# Shaping a minibinder against a response regulator domain

The target is a response regulatory domain-containing protein from unclassified Verrucomicrobiota, and the sequence here may represent just one domain.

Target sequence: MSDERTRDSYNSGRRLRILVVEDHSDTLQALSRLLSHFGHEISLADGAQNALNIINSKEFDVVLCDIALPDGSGYDVIAEAKRRRPIKAVALTGFSATEDIERGKKAGFDFHLSKPVDFHELRAVLGQIAA

The starting design is an 88-residue minibinder with two helices, and it has no reliably predicted seat on the target.

Starting sequence: PPPPPPSSSSEEEEEEEELEMMLLVAEYRKLQKRQMKRELEILRRRRRRNGGGDDGDDDRYAFFKRNYRISISIYNRYVRRYLRFRRQ

Folding the sequences together gives this model.
Amino acid sequence: MSDERTRDSYNSGRRLRILVVEDHSDTLQALSRLLSHFGHEISLADGAQNALNIINSKEFDVVLCDIALPDGSGYDVIAEAKRRRPIKAVALTGFSATEDIERGKKAGFDFHLSKPVDFHELRAVLGQIAA
Amino acid sequence: PPPPPPSSSSEEEEEEEELEMMLLVAEYRKLQKRQMKRELEILRRRRRRNGGGDDGDDDRYAFFKRNYRISISIYNRYVRRYLRFRRQ
């Protein structure tokens, strides 16, 4: 029956290399622990410039990026990341207005999640990417 | 008779792992909400310091709080630009 496949679809996805860009350290660490619990390899950036530096030195499958960063814009981070290689970009936004979603699509965000981020929704997005 | 299998241990491990996940999820959600509340309070304090001569800023804050559930991105720009974005 299909029930035996439910756990496997969530856990059998490929292990992803994920860059998380979030300026609040406690939130960043909590998300890191969650994603590592599911076997992903996590790198952390606490701002736009830090994220750009890391993108230049390491390879990633996914970037989870807050759009509003204290020293820049998540849009610029994603634009640079996608110029370098094919990655999937997930926007973390405290705003769900249509204009921000359209700007995110132009910058190359593949998915958008509203803060506070529901972890089940995040896990589902990551599962789609790992398939 | 062989020793019993660790069957209760396996079920306890699955329950313990699920509980750990639930606690990590709850902590992440609580921290996010706490951060959003702090940012709202920062905007409220700026309005009080600056609001002595500009009642329009109070109206814009109340409008965003009531109608849009403030986005962190817009909130940060709003605070830094002294509520100018809404006139565009």

Every structure and every change in binding described here is computed rather than measured. Each variant is built on the best design so far, called the template. Substitutions are always in the binder, and target residues are labelled as such.

## 1. Position 28

Tryptophan in place of Tyr28 enlarges an aromatic side chain on the first helix, whose partners are as yet undefined. The predicted binding call is no change. The binder still has no dependable placement, and the template stays.

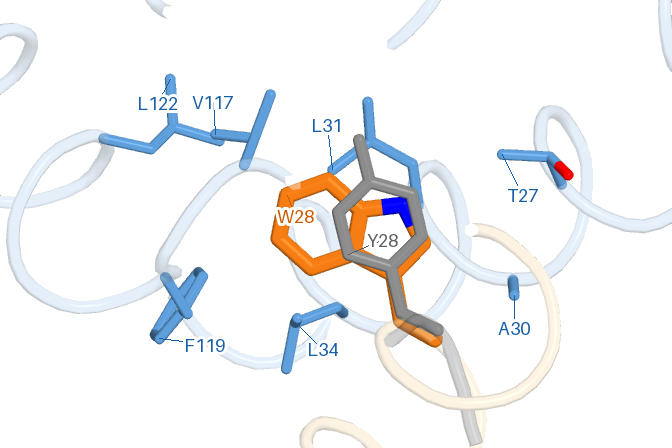
Tryptophan (new, orange) in place of Tyr28 (old, gray), with target residues in blue, including Thr27, Leu31 and Leu34. Dashes in these pictures mark polar contacts in a single prediction; only those that persist from model to model count as bonds in the text.

## 2. Position 70

Leucine in place of Ile70 shifts the branch point of a hydrophobic side chain on the second helix. In a word, the prediction is neutral. Neither version settles on the target, and isoleucine remains.

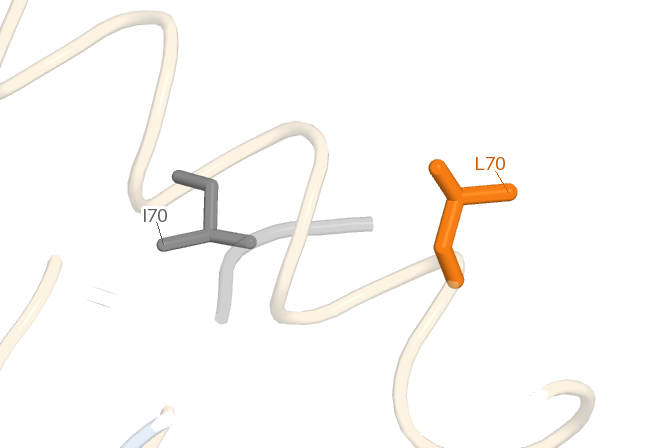
Leucine in place of Ile70, with no target residue near enough to draw.

## 3. Positions 28, 35 and 80

This variant has leucine in place of Tyr28, isoleucine in place of Gln35 and aspartate in place of Arg80. Its predicted affinity trails the template's, so all three are dropped. With neither design reliably docked, no contacts explain the decline.

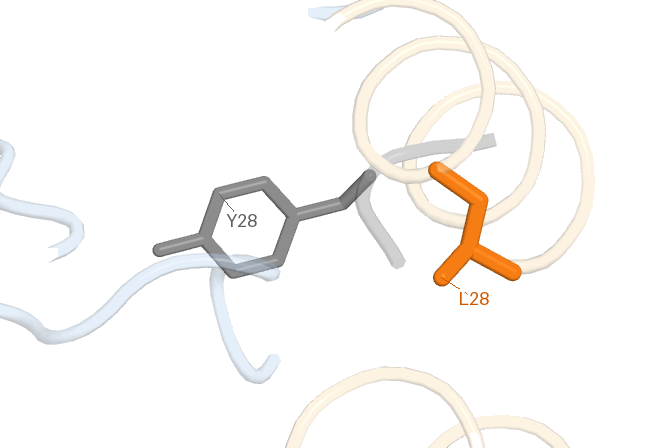
Leucine in place of Tyr28, with no target residue within drawing range.

## 4. Position 36

Isoleucine in place of Met36 trades a flexible side chain on the first helix for a branched one. Modelled binding is on par with the template's. The binder's position remains uncertain, and methionine stays.

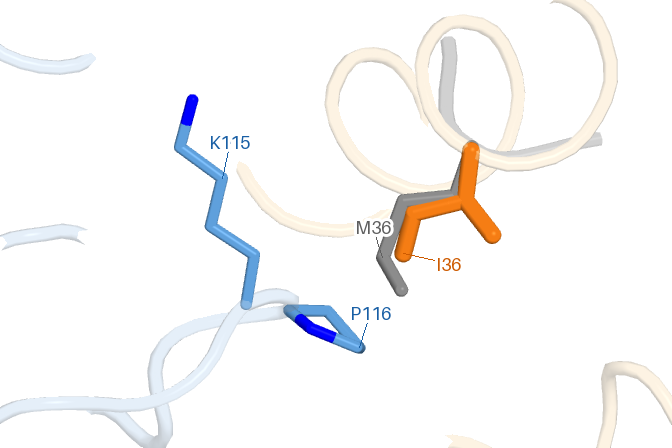
Isoleucine in place of Met36, with target Lys115 and Pro116.

## 5. Position 25

Tyrosine in place of Val25 adds a large ring to the first helix. Grafting it onto the template leaves the predicted grip about the same. The extra surface produces no clear binding mode and is not kept.

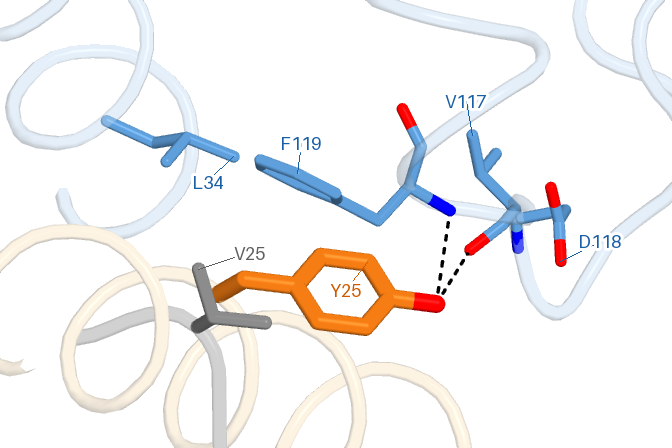
Tyrosine in place of Val25, with target Leu34, Val117 and Phe119.

## 6. Position 21

Glutamate in place of Met21 puts a negative charge on the first helix. The computed verdict is a gain, and this variant becomes the template.

The binder now takes a defined position. Glu21 rests against target His37 and Phe38 and forms a salt bridge with target Arg123. Methionine cannot supply that charge pair, which probably helps single out one orientation from many.

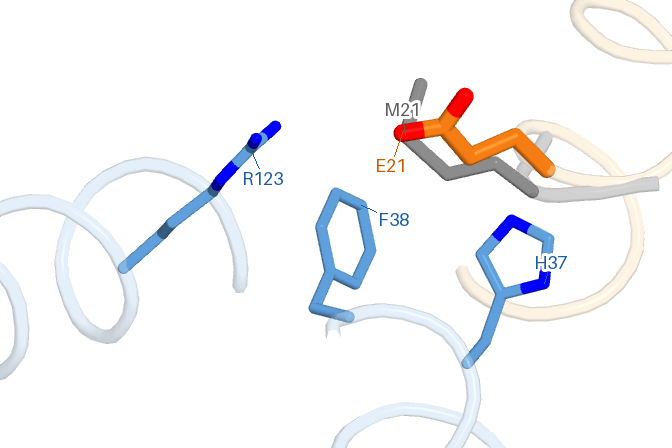
Glutamate in place of Met21, with target His37, Phe38 and Arg123.

## 7. Positions 32, 64 and 68

Here we have glutamate in place of Gln32, tryptophan in place of Phe64 and methionine in place of Tyr68. Gln32 lies against target Pro116 and Val117, hydrogen bonding to the latter's backbone. Phe64 meets target Phe95, while Tyr68 has no regular partner.

The prediction, in short, is far worse, and the template stands. The binder loses its defined placement. Glutamate lacks glutamine's hydrogen bond donor, which may matter beside a backbone, but the bulkier tryptophan could also be responsible.

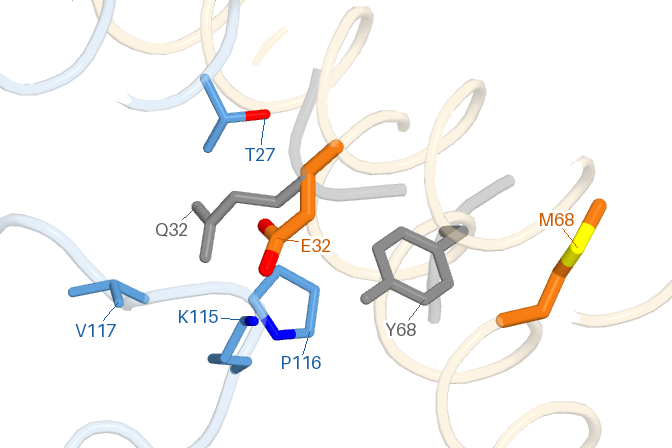
Glutamate in place of Gln32 and methionine in place of Tyr68, with target Lys115, Pro116 and Val117.

## 8. Positions 21, 28 and 34

The substitutions are arginine in place of Glu21, glutamine in place of Tyr28 and methionine in place of Arg34. Glu21 pairs with target Arg123, and Tyr28 covers target Thr27, Ala30, Leu31, Leu34 and Val117. The binder's Arg34 makes no lasting contact.

Expected affinity falls far below the template's, and the set is discarded. No clear docking survives. Charge reversal beside target Arg123 and removal of a ring from a hydrophobic patch are both plausible causes.

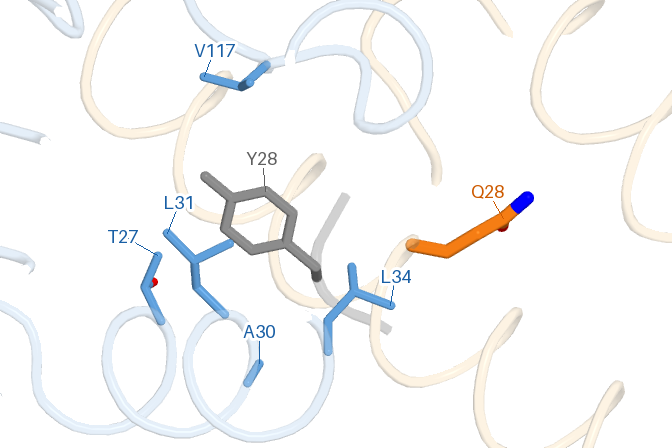
Glutamine in place of Tyr28, with target Thr27, Ala30, Leu31, Leu34 and Val117.

## 9. Position 24

Arginine in place of Leu24 alters a residue that sits against target Leu34 and His37. Predicted binding is far worse than the template's, so leucine stays. The binder no longer finds a stable seat, suggesting that a long, charged side chain fits poorly against this partly hydrophobic stretch of target helix.

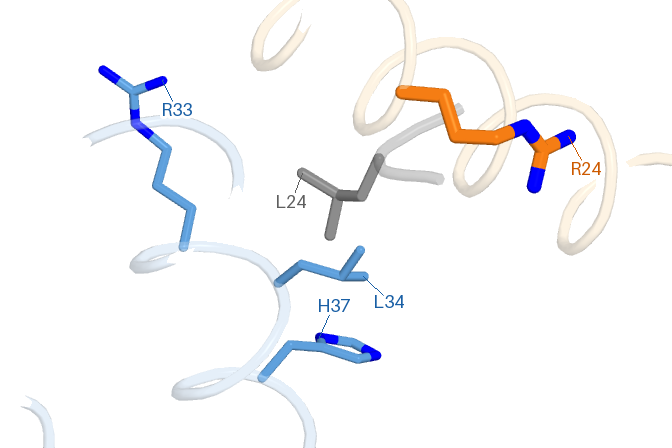
Arginine in place of Leu24, with target Arg33, Leu34 and His37.

## 10. Positions 24, 32 and 68

This variant puts methionine in place of Leu24, lysine in place of Gln32 and isoleucine in place of Tyr68. Leu24 touches target Leu34 and His37, Gln32 bonds to the backbone of target Val117, and Tyr68 has no consistent contact.

Together they greatly loosen the modelled grip and are rejected. Placement again becomes uncertain. The loss of Gln32, shared with variant 7, is a suspect, though neither variant isolates it.

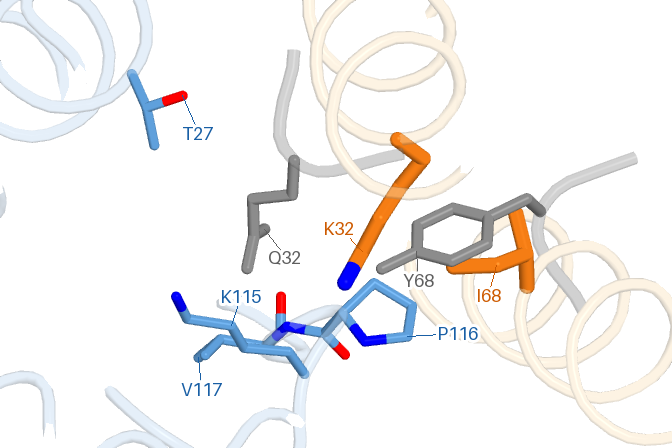
Lysine in place of Gln32 and isoleucine in place of Tyr68, with target Lys115, Pro116 and Val117.

## 11. Positions 35, 67 and 78

Next come histidine in place of Gln35, arginine in place of Asn67 and tryptophan in place of Tyr78. Gln35 hydrogen bonds to target Glu22, His24 and Thr27. The other two, on the second helix, lack steady partners.

The predicted call is a gain, and all three enter the template. His35 lies against target His24 and hydrogen bonds to target Asp26. Arg67 forms a salt bridge with target Asp23, and Trp78 meets target Phe95. The binder shifts, and its Leu43 and Phe64 lose contact with that ring. Pairing with the target's acidic residues may help, but no single substitution can claim the credit.

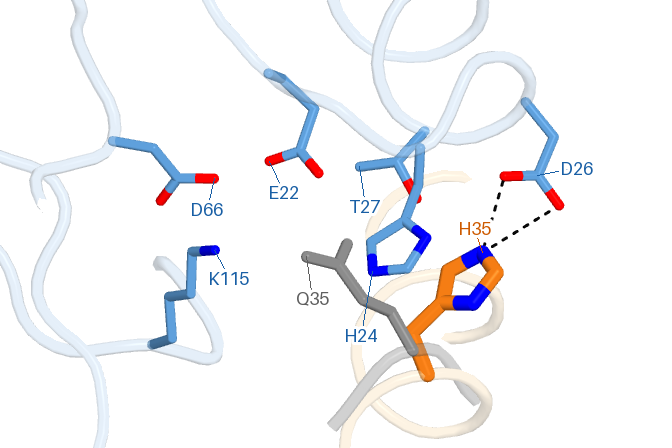
Histidine in place of Gln35, with target Glu22, His24, Asp26 and Thr27.

## 12. Positions 29, 56 and 60

Glutamine in place of Arg29, tyrosine in place of Gly56 and glutamate in place of Arg60 alter residues with no persistent target contact. The computed result is best summed up as neutral. The new side chains do not engage the target either, which likely explains why, and the template is unchanged.

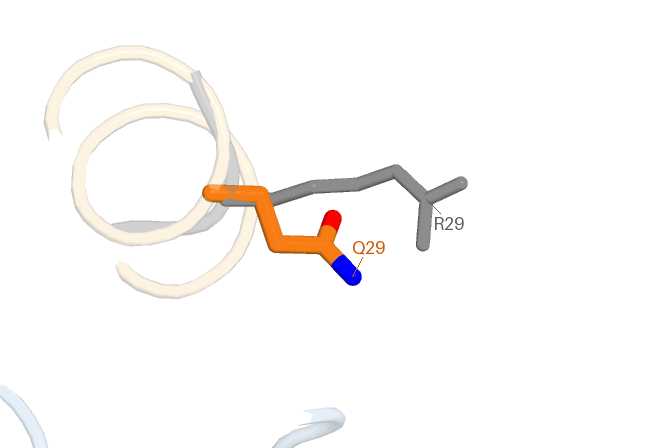
Glutamine in place of Arg29, with no target residue close enough to show.

## 13. Positions 24, 29 and 56

Alanine in place of Leu24 now joins glutamine in place of Arg29 and tyrosine in place of Gly56. Of the old residues, only Leu24 engages the target, at Arg33, Leu34 and His37.

Predicted affinity far exceeds the template's, and all three are carried forward. Ala24 only grazes target Leu34, and the binder shifts. Gln29 hydrogen bonds to the backbone of target Val117 and Phe119, while Tyr56 and Arg60 meet target Phe95. Phe63 reaches target Gly94, and His35 gains a hydrogen bond to target Thr27. Some packing is lost, including Tyr28 against target Val117.

The smaller alanine may let the helix settle so that other residues reach their partners. However, variant 12 also removed Arg60, so the comparison does not isolate alanine.

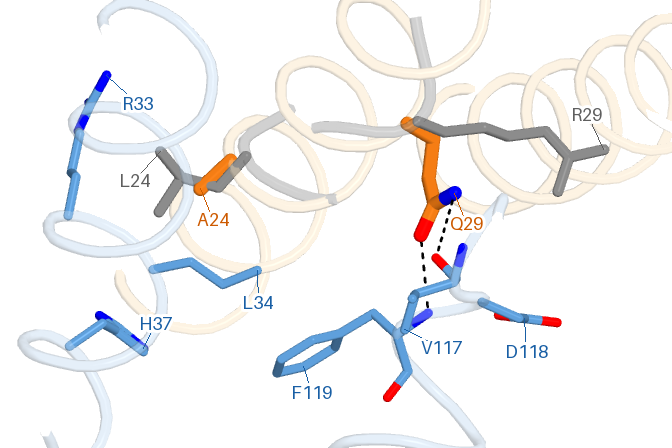
Alanine in place of Leu24 and glutamine in place of Arg29, with target Leu34, His37, Val117 and Phe119.

## 14. Positions 27, 31 and 74

This variant has tyrosine in place of Glu27, serine in place of Leu31 and valine in place of Ile74. Glu27 brushes target Arg33, the binder's Leu31 leans on target Asp26, and Ile74 rests on target Asp118.

Modelled binding is far worse, and the template stands. Tyr27 skims target Ala30 and Arg33, Ser31 touches target Asp26 and Thr27, and Val74 hardly reaches target Asp118. Tyr28 trades target Thr27 for target Val117 and Phe119, Val25 leaves target Leu34, and Glu21 loses its salt bridge. These indirect losses may account for much of the cost.

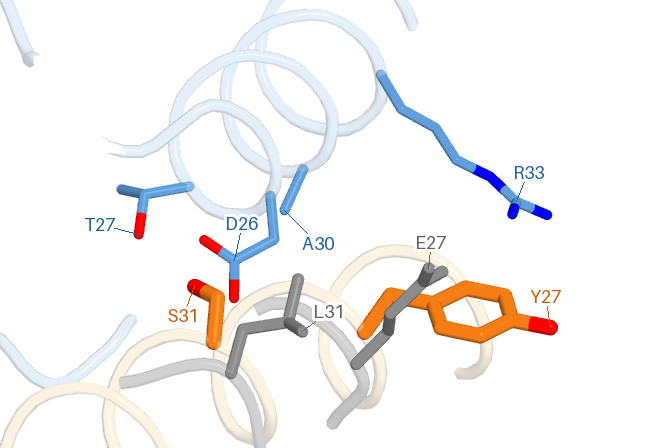
Serine in place of Leu31 and tyrosine in place of Glu27, with target Asp26, Thr27, Ala30 and Arg33.

## 15. Positions 27, 63 and 85

The substitutions are arginine in place of Glu27, leucine in place of Phe63 and tyrosine in place of Phe85. Glu27 lightly touches target Arg33, Phe63 covers target Gly94 and Phe95, and the binder's Phe85 has no regular partner.

The expected grip is essentially unchanged, and none is adopted. Leu63 still meets target Phe95, while Arg27 and Tyr85 make no lasting contact. Ile74 gains target Pro116, perhaps offsetting the loss of His35's bond to target Thr27 and Tyr56's contact with target Phe95.

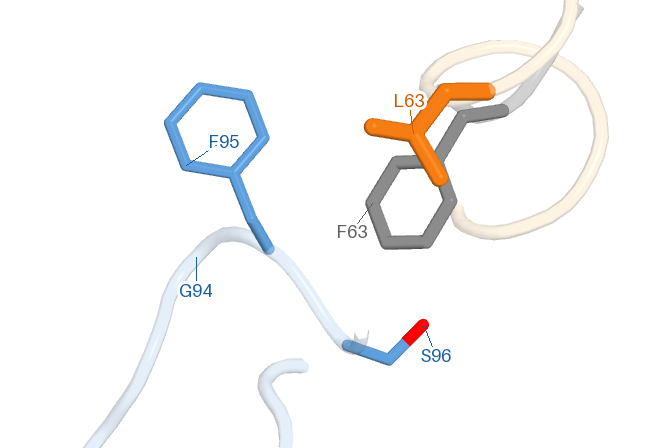
Leucine in place of Phe63, with target Gly94, Phe95 and Ser96.

## 16. Positions 18, 32 and 63

Alanine in place of Glu18 and lysine in place of Gln32 accompany leucine in place of Phe63. Glu18 has no consistent partner, Gln32 holds the backbone of target Val117, and Phe63 lies over target Gly94 and Phe95.

The predicted call is a large loss, so the template stays. The binder cannot be placed reliably. Since Leu63 is tolerated in variant 15 and Glu18 lacks contacts, lysine at 32 is the likeliest cause.

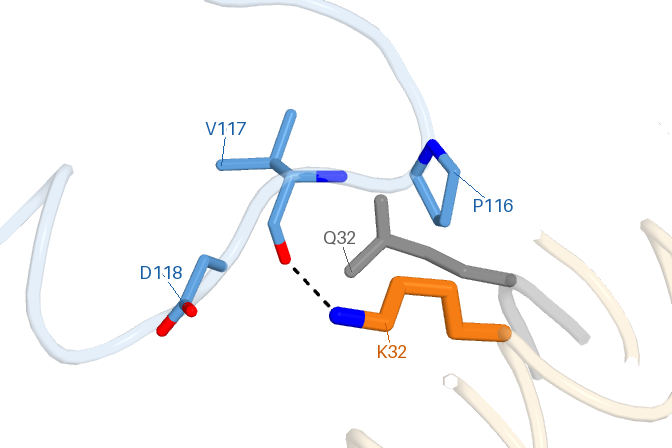
Lysine in place of Gln32, with target Pro116, Val117 and Asp118.

## 17. Positions 25, 59 and 63

Here we have proline in place of Val25, tyrosine in place of Asp59 and leucine in place of Phe63. Val25 nestles against target Leu34 and Phe119. Asp59 just reaches target Phe95, which Phe63 contacts more fully.

Put briefly, the prediction is far worse, and nothing is kept. The defined binding mode disappears. Proline lacks the backbone hydrogen that a helix needs and probably distorts the first helix, although Tyr59 may contribute.

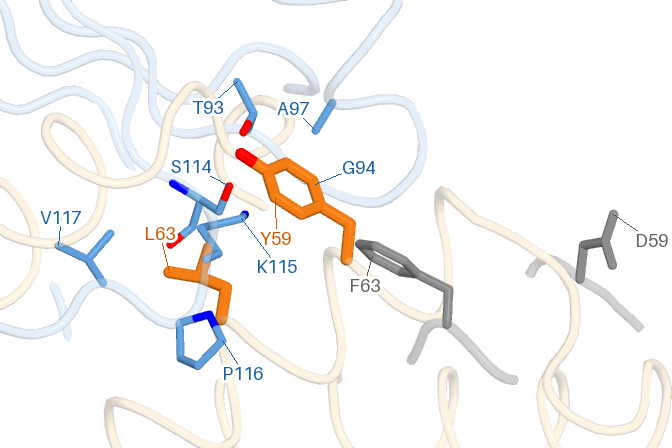
Leucine in place of Phe63 and tyrosine in place of Asp59, with target Thr93, Gly94 and Pro116.

## 18. Positions 21, 27 and 35

This variant puts aspartate in place of Glu21, leucine in place of Glu27 and tyrosine in place of His35. Glu21 pairs with target Arg123, Glu27 grazes target Arg33, and His35 hydrogen bonds to target Asp26 and Thr27.

Computed affinity trails the template's, and the set is dropped. Asp21 hydrogen bonds to target His37 and touches target Phe38 but makes no salt bridge, perhaps because it is shorter. Tyr35 stays against target His24 without histidine's hydrogen bonds, and Leu27 has no steady partner. Packing also shifts elsewhere, but the missing polar links plausibly explain the decline.

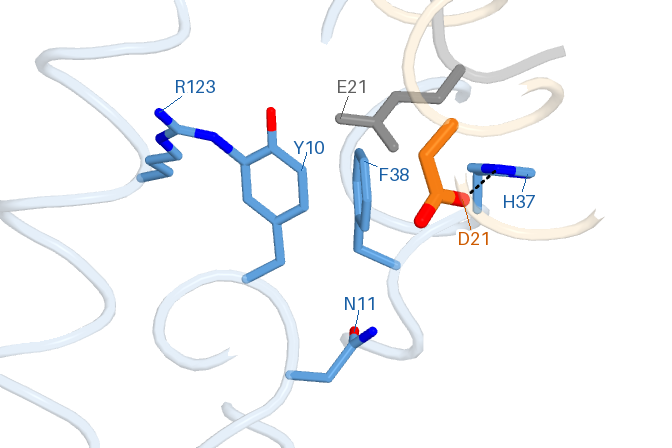
Aspartate in place of Glu21, with target His37, Phe38 and Arg123.

## The resulting design and what the target wants

The best design is variant 13, predicted to bind far better than the start, with a confidently modelled interface. It carries Glu21 from variant 6, His35, Arg67 and Trp78 from variant 11, and its own Ala24, Gln29 and Tyr56.

Final sequence: PPPPPPSSSSEEEEEEEELEEMLAVAEYQKLQKRHMKRELEILRRRRRRNGGGDDYDDDRYAFFKRRYRISISIYNRWVRRYLRFRRQ

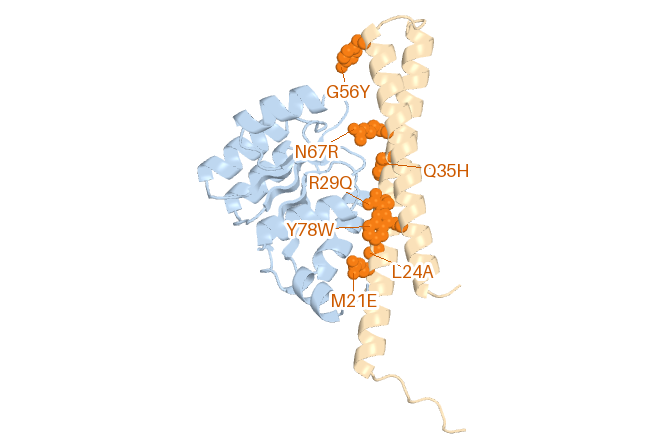
The whole complex, with the target pale blue, the binder pale orange and side chains that differ from the start as orange spheres.

On the first helix, the predictions favor a hydrophobic center flanked by polar anchors. Val25 and Tyr28 cover the patch around target Leu34, with a small alanine nearby at 24. Glutamate at 21, the only substitution to bring a gain alone, reaches target Arg123. Glutamines at 29 and 32 bond to the target backbone around Val117, and histidine at 35 bonds to target Asp26 and Thr27.

On the second helix, they favor large side chains at 56, 60, 63 and 64 around target Phe95. Arg67, Ile70 and Ser71 gather at target Pro116, joined by the first helix's Met36. Ile74 and Trp78 meet target Asp118, and Trp78 also rests on target His120. Both Arg67 and Trp78 have changed partners since their introduction, so contacts need rechecking whenever a binder shifts.

The predictions argue against arginine at 24. Less directly, because these substitutions come in groups, they disfavor shortening Glu21 or reversing its charge, putting proline at 25, removing the ring at 28, replacing Gln32 with a charged residue, and trimming the binder's Leu31 and Ile74.